# Mutating an Antibody Fv Against a 2Fe-2S Ferredoxin-Type Protein

The starting design was an antibody Fv modelled against a 2Fe-2S ferredoxin-type domain-containing protein from Burkholderiales.

Target sequence: MSATFTVRLQRPGADPAQFEAPGDLPVLLAAERAGLAMESSCRNGTCRSCICLMEAGSVAYRIAWPGLSADEKHEGWILPCVAYATGDLALALPL

Starting design: VH: EVQLVESGGGLVQPGGSLRLSCAASGFSFSLSKMNWVRQAPGKGLEWVGQIREKLFGYTTHYAESVKGRFTISRDDSKNSLYLQMNSLKTEDTAVYYCARLSNQPDEKDYWGQGTTVTVSS VL: DIVMTQTPLSLSVTPGQPASISCKSSQSFEDFVSQDFFNWVLQKPGQSPQRLIYEISNRDSGVPDRFSGSGSGTDFTLKISRVEAEDVGVYYCMQSWSLITFGQGTKLEIK

Modelled complex:
């Protein structure tokens, strides 16, 4: 059984969006299932094209070395292509 | 160890200008949004404005009381935050703090010691 | 713009007695994660402000357990179970959901 969390997404030049993210699905894929576009390329956590800021909430990674520095993680930067929600999220897409 | 050190305060006449600086160290300044907060003598804290990180285009936001008169800027290569204050009024008299106010669990807020601005004839 | 209204604005408390500070926001946050942006800040005399409580009810490290935060919707409360002399200062509620807004402050003094 996996919990489902609510993600609020702030987008440049668009109204905020909201979607559900099951805890066993990467946040990027949950957004795509809800019809929302998020930047991506590699989808394996190395190219960082999906990077966004988590303003609130928490995520976990199932890969050992996501492409984020320790400082980036501490400041709330996440890679939605490999990040799994562990609670409800507030995300902001960069410009 | 995190440090935020404000400077540039002083006495200035109404209508004058002043530029405050904040030197940051001990955290990833370039990854953080930064704020100016002021406190008039004997009064409460008042948010002045915010500047966003590079990935958010360094966009700025201001309290209505200072909009059009104050400009926030940053130089990530120098880990420095700035407040340009123009058309100063006596009600701008305050201690000015730079602050990194985090929404992350387990991350602390950081405040400088403040710098005093006095706007008086 | 979110307005934060604190009551009372001043408290005078005998050491060892409880204290309670209320903060009301002008908007109820529709987004459930917006509550994560509600904090309490303490400014002790002669010092810079420091965060006391984050996410409504979580004490920052080093904050004594006599401090507790609670609330939901538009109504939030900070309680001190037994006030000590070191607790003097001005307490602010703060929201960081929509930019930043402080309450007016509540000055705590010892009788």

Binder residues are marked HC (heavy chain) or LC (light chain), and unmarked residues belong to the target. Numbering is sequential along each chain, not by an antibody scheme.

The heavy chain lay against an acidic helical stretch, with HC Leu31 resting on Asp71, Glu72 and Glu75. Salt bridges joined HC Arg100 to Glu75, and HC Lys33 and HC Arg52 to Glu55. CDR-H2 covered a hydrophobic patch around Trp77, while CDR-L1 reached Arg8, Ala56, Leu89 and Ala90.

All structures and outcomes here were model predictions, not experimental results. Each round was compared with the baseline, the best design up to that point.

## Round 1: HC p.Asp106Asn

HC Asp106, in CDR-H3, had no lasting contact with the target. Introduced into the baseline, HC p.Asp106Asn produced no net change in predicted binding and was set aside. Asparagine also stayed clear of the target, suggesting that this charge mattered little.

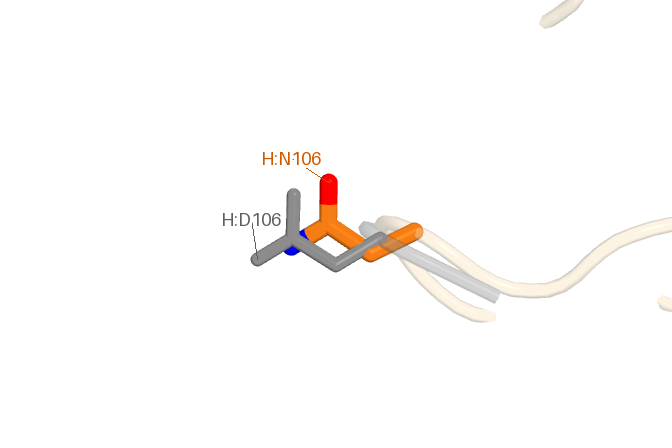
HC p.Asp106Asn, with the old side chain gray and the new orange; target residues, blue in other close-ups, are too distant to appear. These views use one predicted model apiece and draw its polar contacts as dashes; a bond that most other predictions lack is treated as absent in the text.

## Round 2: HC p.Glu53Gln

HC Glu53, in CDR-H2, leaned against Trp77. Swapping in HC p.Glu53Gln gave a stronger predicted binder, which became the baseline. Glutamine kept the same contact. The likely benefit was shedding a negative charge near an acidic target while preserving shape and polarity.

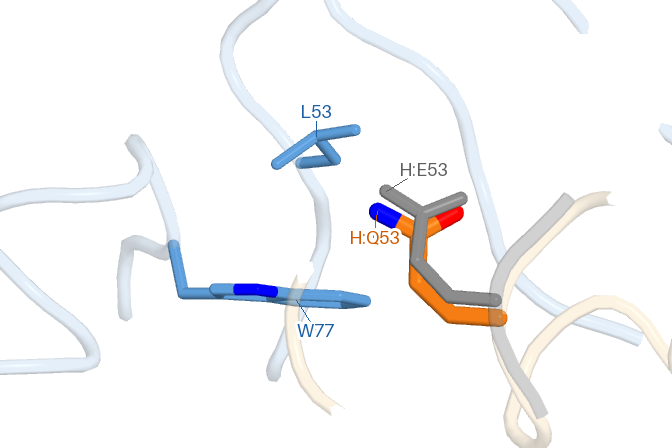
HC p.Glu53Gln beside target Leu53 and Trp77.

## Round 3: HC p.Leu31Asn

HC Leu31, in CDR-H1, touched Asp71, Glu72 and Glu75, and its backbone hydrogen-bonded to Trp77. With HC p.Leu31Asn applied, predicted binding was greatly reduced, and leucine stayed. The variant could not be placed reliably, so its contacts were unknown. A short polar amide probably could not replace leucine against the carbon stems of those acidic side chains.

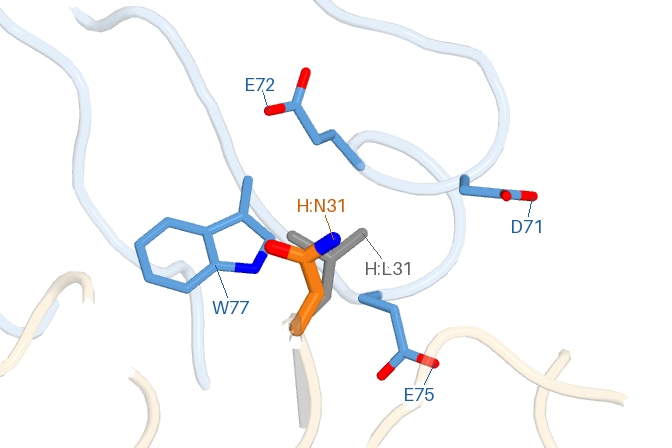
HC p.Leu31Asn laid onto the earlier design's pose, with target Asp71, Glu72, Glu75 and Trp77.

## Round 4: LC p.Asp36Val

LC Asp36, in CDR-L1, sat against Ala56. Placed in the baseline, LC p.Asp36Val left predicted binding about the same and was not kept. Valine made no stable contact, while HC Gln104 lost Glu75 and LC Phe32 lost Asp88. Removing the charge was apparently not enough to help.

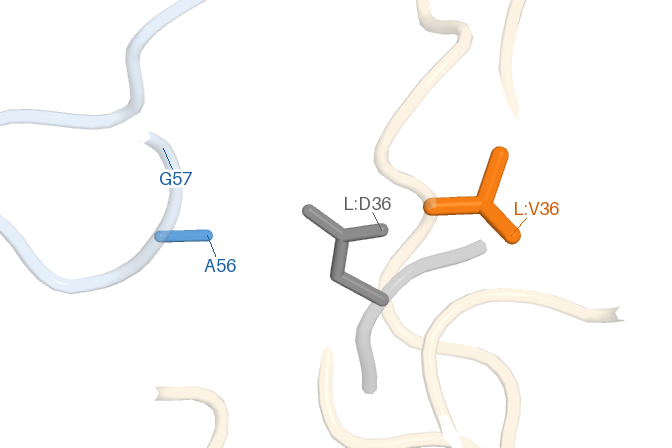
LC p.Asp36Val near target Ala56 and Gly57.

## Round 5: HC p.Ser102Arg + LC p.Gln35Lys

Neither HC Ser102, in CDR-H3, nor LC Gln35, in CDR-L1, consistently touched the target. Once HC p.Ser102Arg + LC p.Gln35Lys was swapped in, the Fv ended up a stronger predicted binder, and both mutations were carried forward.

The arginine lay along Glu75, formed a salt bridge with it and hydrogen-bonded to the backbone of His74 and Glu75. The lysine found no partner. Elsewhere, HC Leu31 gained packing against Trp77 and HC Gln104 lost Glu75. Arginine suits both carboxylates and backbone carbonyls, but neither mutation was tested alone, so the credit could not be divided.

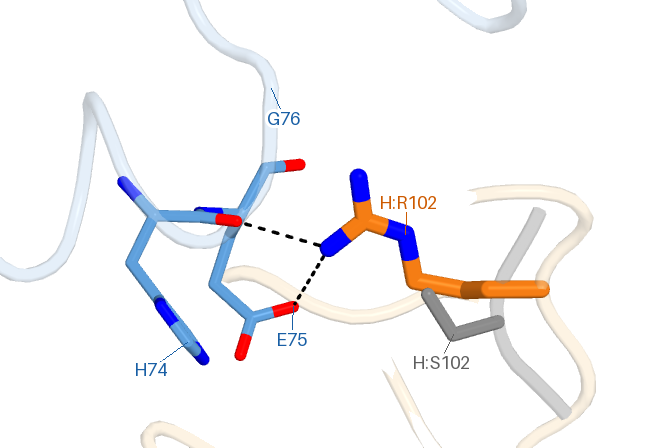
HC p.Ser102Arg with target His74, Glu75 and Gly76.

## Round 6: HC p.Gln53Met

HC Gln53 rested against Trp77. With HC p.Gln53Met applied, expected binding was reduced, so glutamine remained. Methionine touched target Leu53 as well as Trp77, and the contacts therefore did not explain the loss. The position may have preferred a neutral polar group.

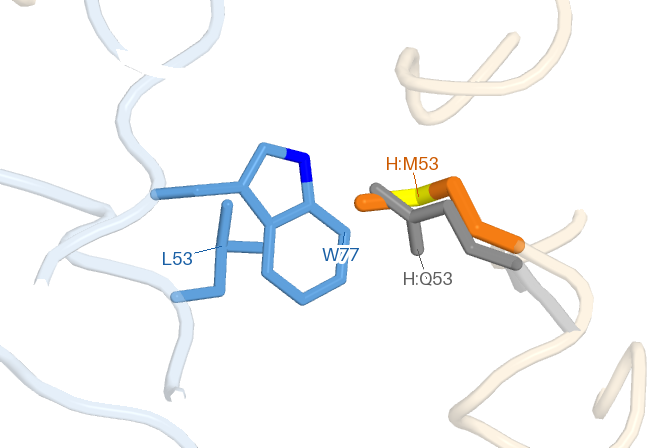
HC p.Gln53Met beside target Leu53 and Trp77.

## Round 7: HC p.Leu31Met

HC Leu31 now nestled among Asp71, Glu72, Glu75 and Trp77. Introduced into the baseline, HC p.Leu31Met produced a loss in predicted binding and was dropped. Methionine kept the other contacts but missed Asp71, and LC Trp97 parted from Arg8. A flexible, unbranched chain probably fitted this site less snugly.

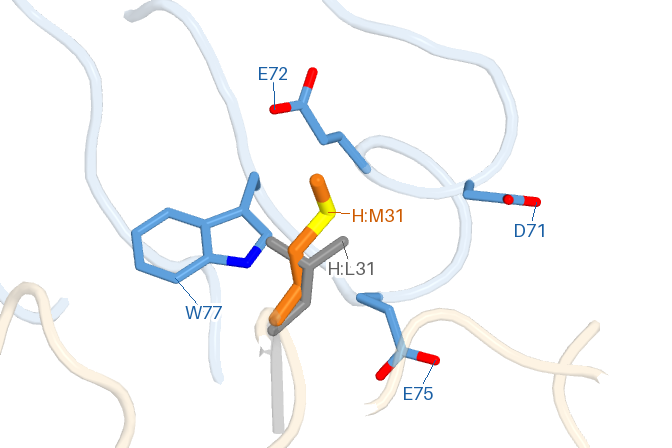
HC p.Leu31Met among target Asp71, Glu72, Glu75 and Trp77.

## Round 8: HC p.Ser32Lys

HC Ser32, in CDR-H1, hydrogen-bonded to Glu75. Swapping in HC p.Ser32Lys gave a far weaker predicted binder, and the baseline stood.

Lysine formed a salt bridge with Glu75, but HC Arg100 and HC Arg102 both lost theirs. New contacts from HC Leu55 to Ile51 and HC Gln104 to Gly76 did not compensate. The long cation seemingly displaced the partners of a carboxylate that was already well served.

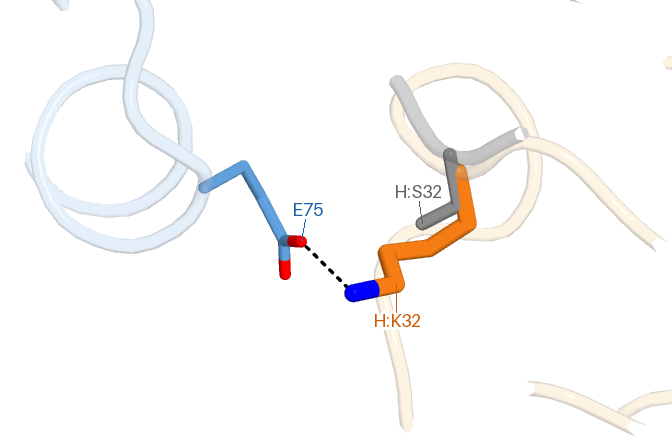
HC p.Ser32Lys with target Glu75.

## Round 9: HC p.Ser28Thr

HC Ser28, in CDR-H1, hydrogen-bonded to Asp71. With HC p.Ser28Thr applied, predicted binding was maintained, and the baseline kept serine. Threonine preserved the bond and also pressed against Asp71, but its extra methyl group apparently added little.

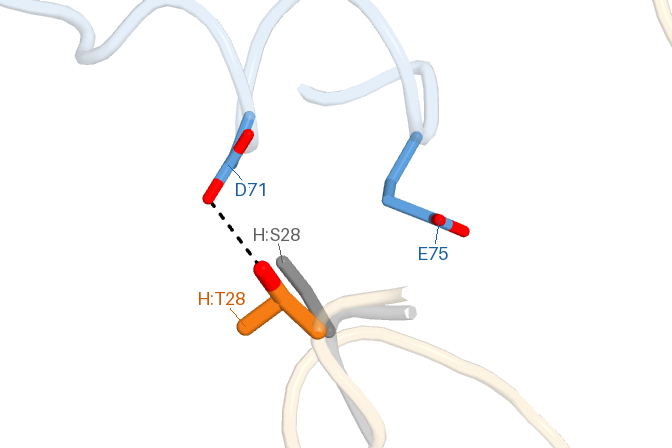
HC p.Ser28Thr near target Asp71 and Glu75.

## Round 10: HC p.Leu31Phe

HC Leu31 bridged the acidic helix and Trp77. Brought into the baseline, HC p.Leu31Phe lowered predicted binding and was discarded. Phenylalanine reached the same residues, although LC Val33 lost Leu89. The local contacts offered no explanation; the bulkier ring may have shifted how the Fv sat.

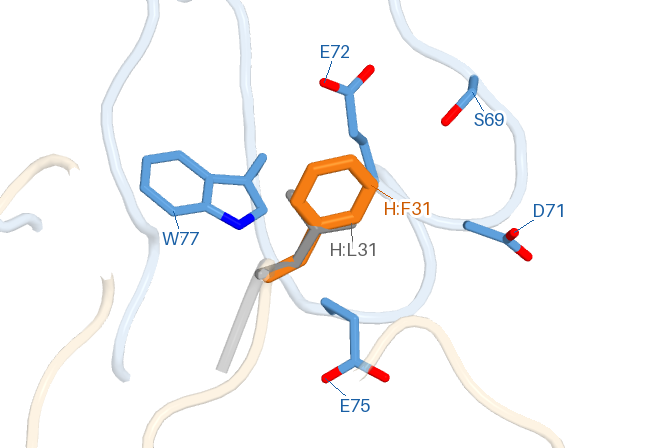
HC p.Leu31Phe among target Ser69, Asp71, Glu72, Glu75 and Trp77.

## Round 11: HC p.Ser32Thr + HC p.Leu55Asp

HC Ser32 hydrogen-bonded to Glu75, while HC Leu55, in CDR-H2, touched Trp77 and shared a backbone hydrogen bond with Leu95. After HC p.Ser32Thr + HC p.Leu55Asp was swapped in, the Fv ended up a weaker predicted binder, and neither mutation was kept.

Both new residues retained those contacts, and HC Asn103 gained Ala56. However, HC Leu31 and HC Gln53 lost their packing against Trp77, and LC Phe37 lost Glu55. A carboxylate beside the indole ring, a branched side chain near Glu75, or both could have been responsible.

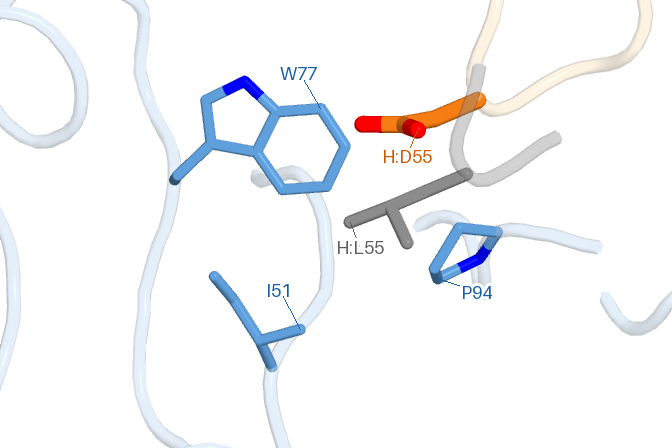
HC p.Leu55Asp with target Ile51, Trp77 and Pro94.

## Round 12: LC p.Asp36Leu

LC Asp36 still touched only Ala56. With LC p.Asp36Leu applied, predicted binding was enhanced, and this variant became the baseline.

Leucine spanned Ala56, Asp88 and Leu89. LC Val33 traded Asp88 for Thr6 and Arg8, HC Asn103 gained Ala56, and HC Glu107 lost its packing against His74. Since valine had removed the same charge without benefit, leucine's longer nonpolar reach was the likely difference.

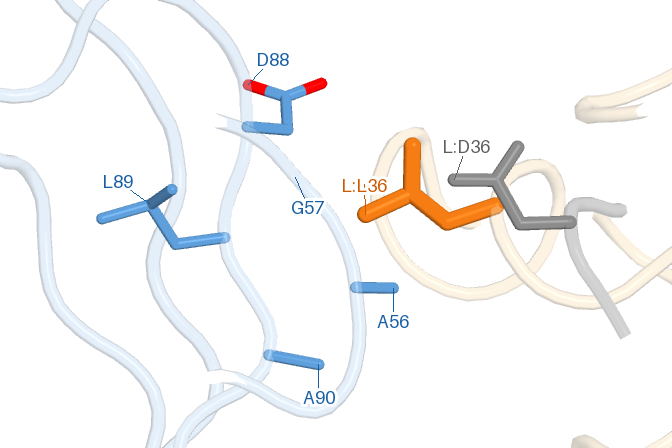
LC p.Asp36Leu with target Ala56, Gly57, Asp88, Leu89 and Ala90.

## Round 13: HC p.Leu31Asp

HC Leu31 remained against Asp71, Glu72, Glu75 and Trp77. Introduced into the baseline, HC p.Leu31Asp produced a large loss in predicted binding and was rejected. Aspartate still touched Glu75 and Trp77 but put its negative charge beside Glu72, and HC Ser28 lost its hydrogen bond to Asp71. Repulsion probably compounded the loss of nonpolar packing.

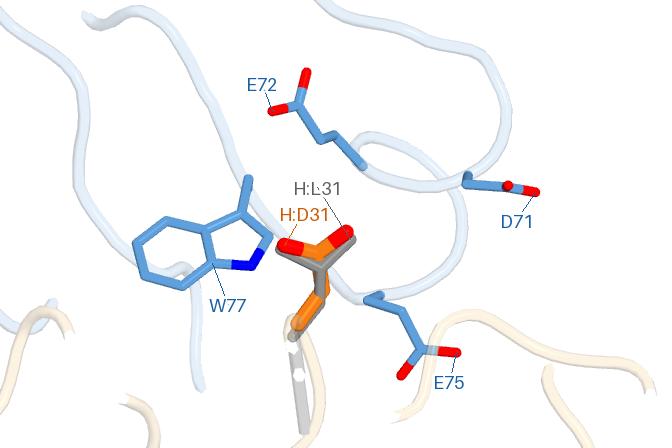
HC p.Leu31Asp among target Asp71, Glu72, Glu75 and Trp77.

## Round 14: HC p.Ser32Gly + HC p.Asn103Tyr

HC Ser32 hydrogen-bonded to Glu75, and HC Asn103, in CDR-H3, touched Ala56. Swapping in HC p.Ser32Gly + HC p.Asn103Tyr gave an Fv predicted to bind much like the baseline, which was retained.

Glycine only grazed Glu75 and tyrosine only brushed Glu55, while HC Gln104 picked up Gly76 and HC Glu107 settled against His74. Either the serine's hydrogen bond was dispensable or the changes offset each other.

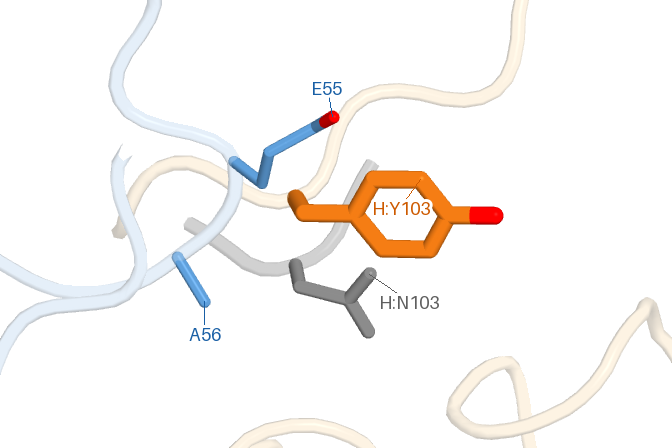
HC p.Asn103Tyr near target Glu55 and Ala56.

## Round 15: HC p.Ser28Leu

HC Ser28 touched and hydrogen-bonded to Asp71. With HC p.Ser28Leu applied, expected binding was maintained, and the mutation was not adopted.

Leucine gave up the bond but lay against Asp71 and Glu72. HC Asn103 gained a backbone hydrogen bond with Gly57 and HC Glu107 gained packing against His74, whereas HC Leu31 lost Asp71 and HC Arg102 lost its salt bridge. These shifts plausibly cancelled out.

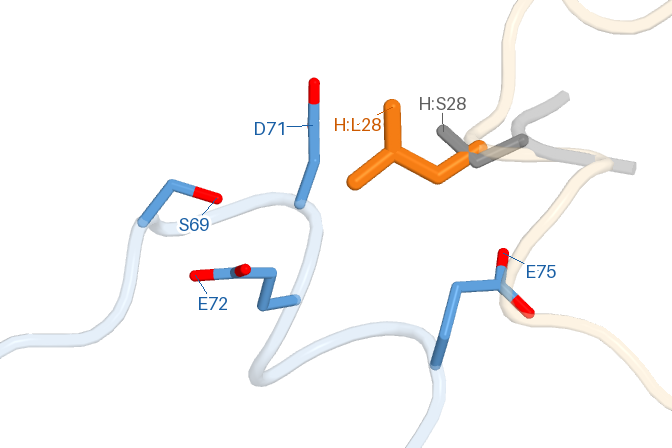
HC p.Ser28Leu near target Ser69, Asp71, Glu72 and Glu75.

## The final design

The best design carried HC p.Glu53Gln + HC p.Ser102Arg + LC p.Gln35Lys + LC p.Asp36Leu. It was predicted to bind far better than the starting design, and its interface was modelled with confidence.

Final design: VH: EVQLVESGGGLVQPGGSLRLSCAASGFSFSLSKMNWVRQAPGKGLEWVGQIRQKLFGYTTHYAESVKGRFTISRDDSKNSLYLQMNSLKTEDTAVYYCARLRNQPDEKDYWGQGTTVTVSS VL: DIVMTQTPLSLSVTPGQPASISCKSSQSFEDFVSKLFFNWVLQKPGQSPQRLIYEISNRDSGVPDRFSGSGSGTDFTLKISRVEAEDVGVYYCMQSWSLITFGQGTKLEIK

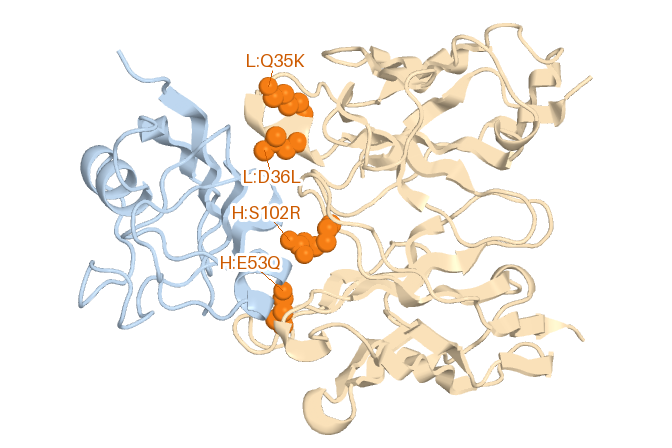
The whole final complex, with the target pale blue, the binder pale orange and the side chains that differ from the start as orange spheres.

## What this target wants from a binder

At the acidic helix, the predictions favored HC Leu31 over every replacement tried. Other hydrophobic residues did worse, and short polar or acidic ones far worse. They also favored a small residue at HC 32, leaving Glu75 to HC Arg100 and HC Arg102, although the latter was introduced only together with LC Lys35.

Around Trp77, they favored neutral, polar HC Gln53 alongside hydrophobic HC Leu55 and HC Phe56. Near Ala56 and Leu89, they favored a nonpolar residue at LC 36 with leucine's reach. HC Phe56, HC Arg100 and the Glu55 partners HC Lys33 and HC Arg52 held their contacts in the final design but were never varied. HC 28 and HC 106 tolerated the changes tried.

The predictions argued against acidic side chains facing the helix or Trp77, against crowding another long cation onto Glu75, and against assuming that an added contact means a better design.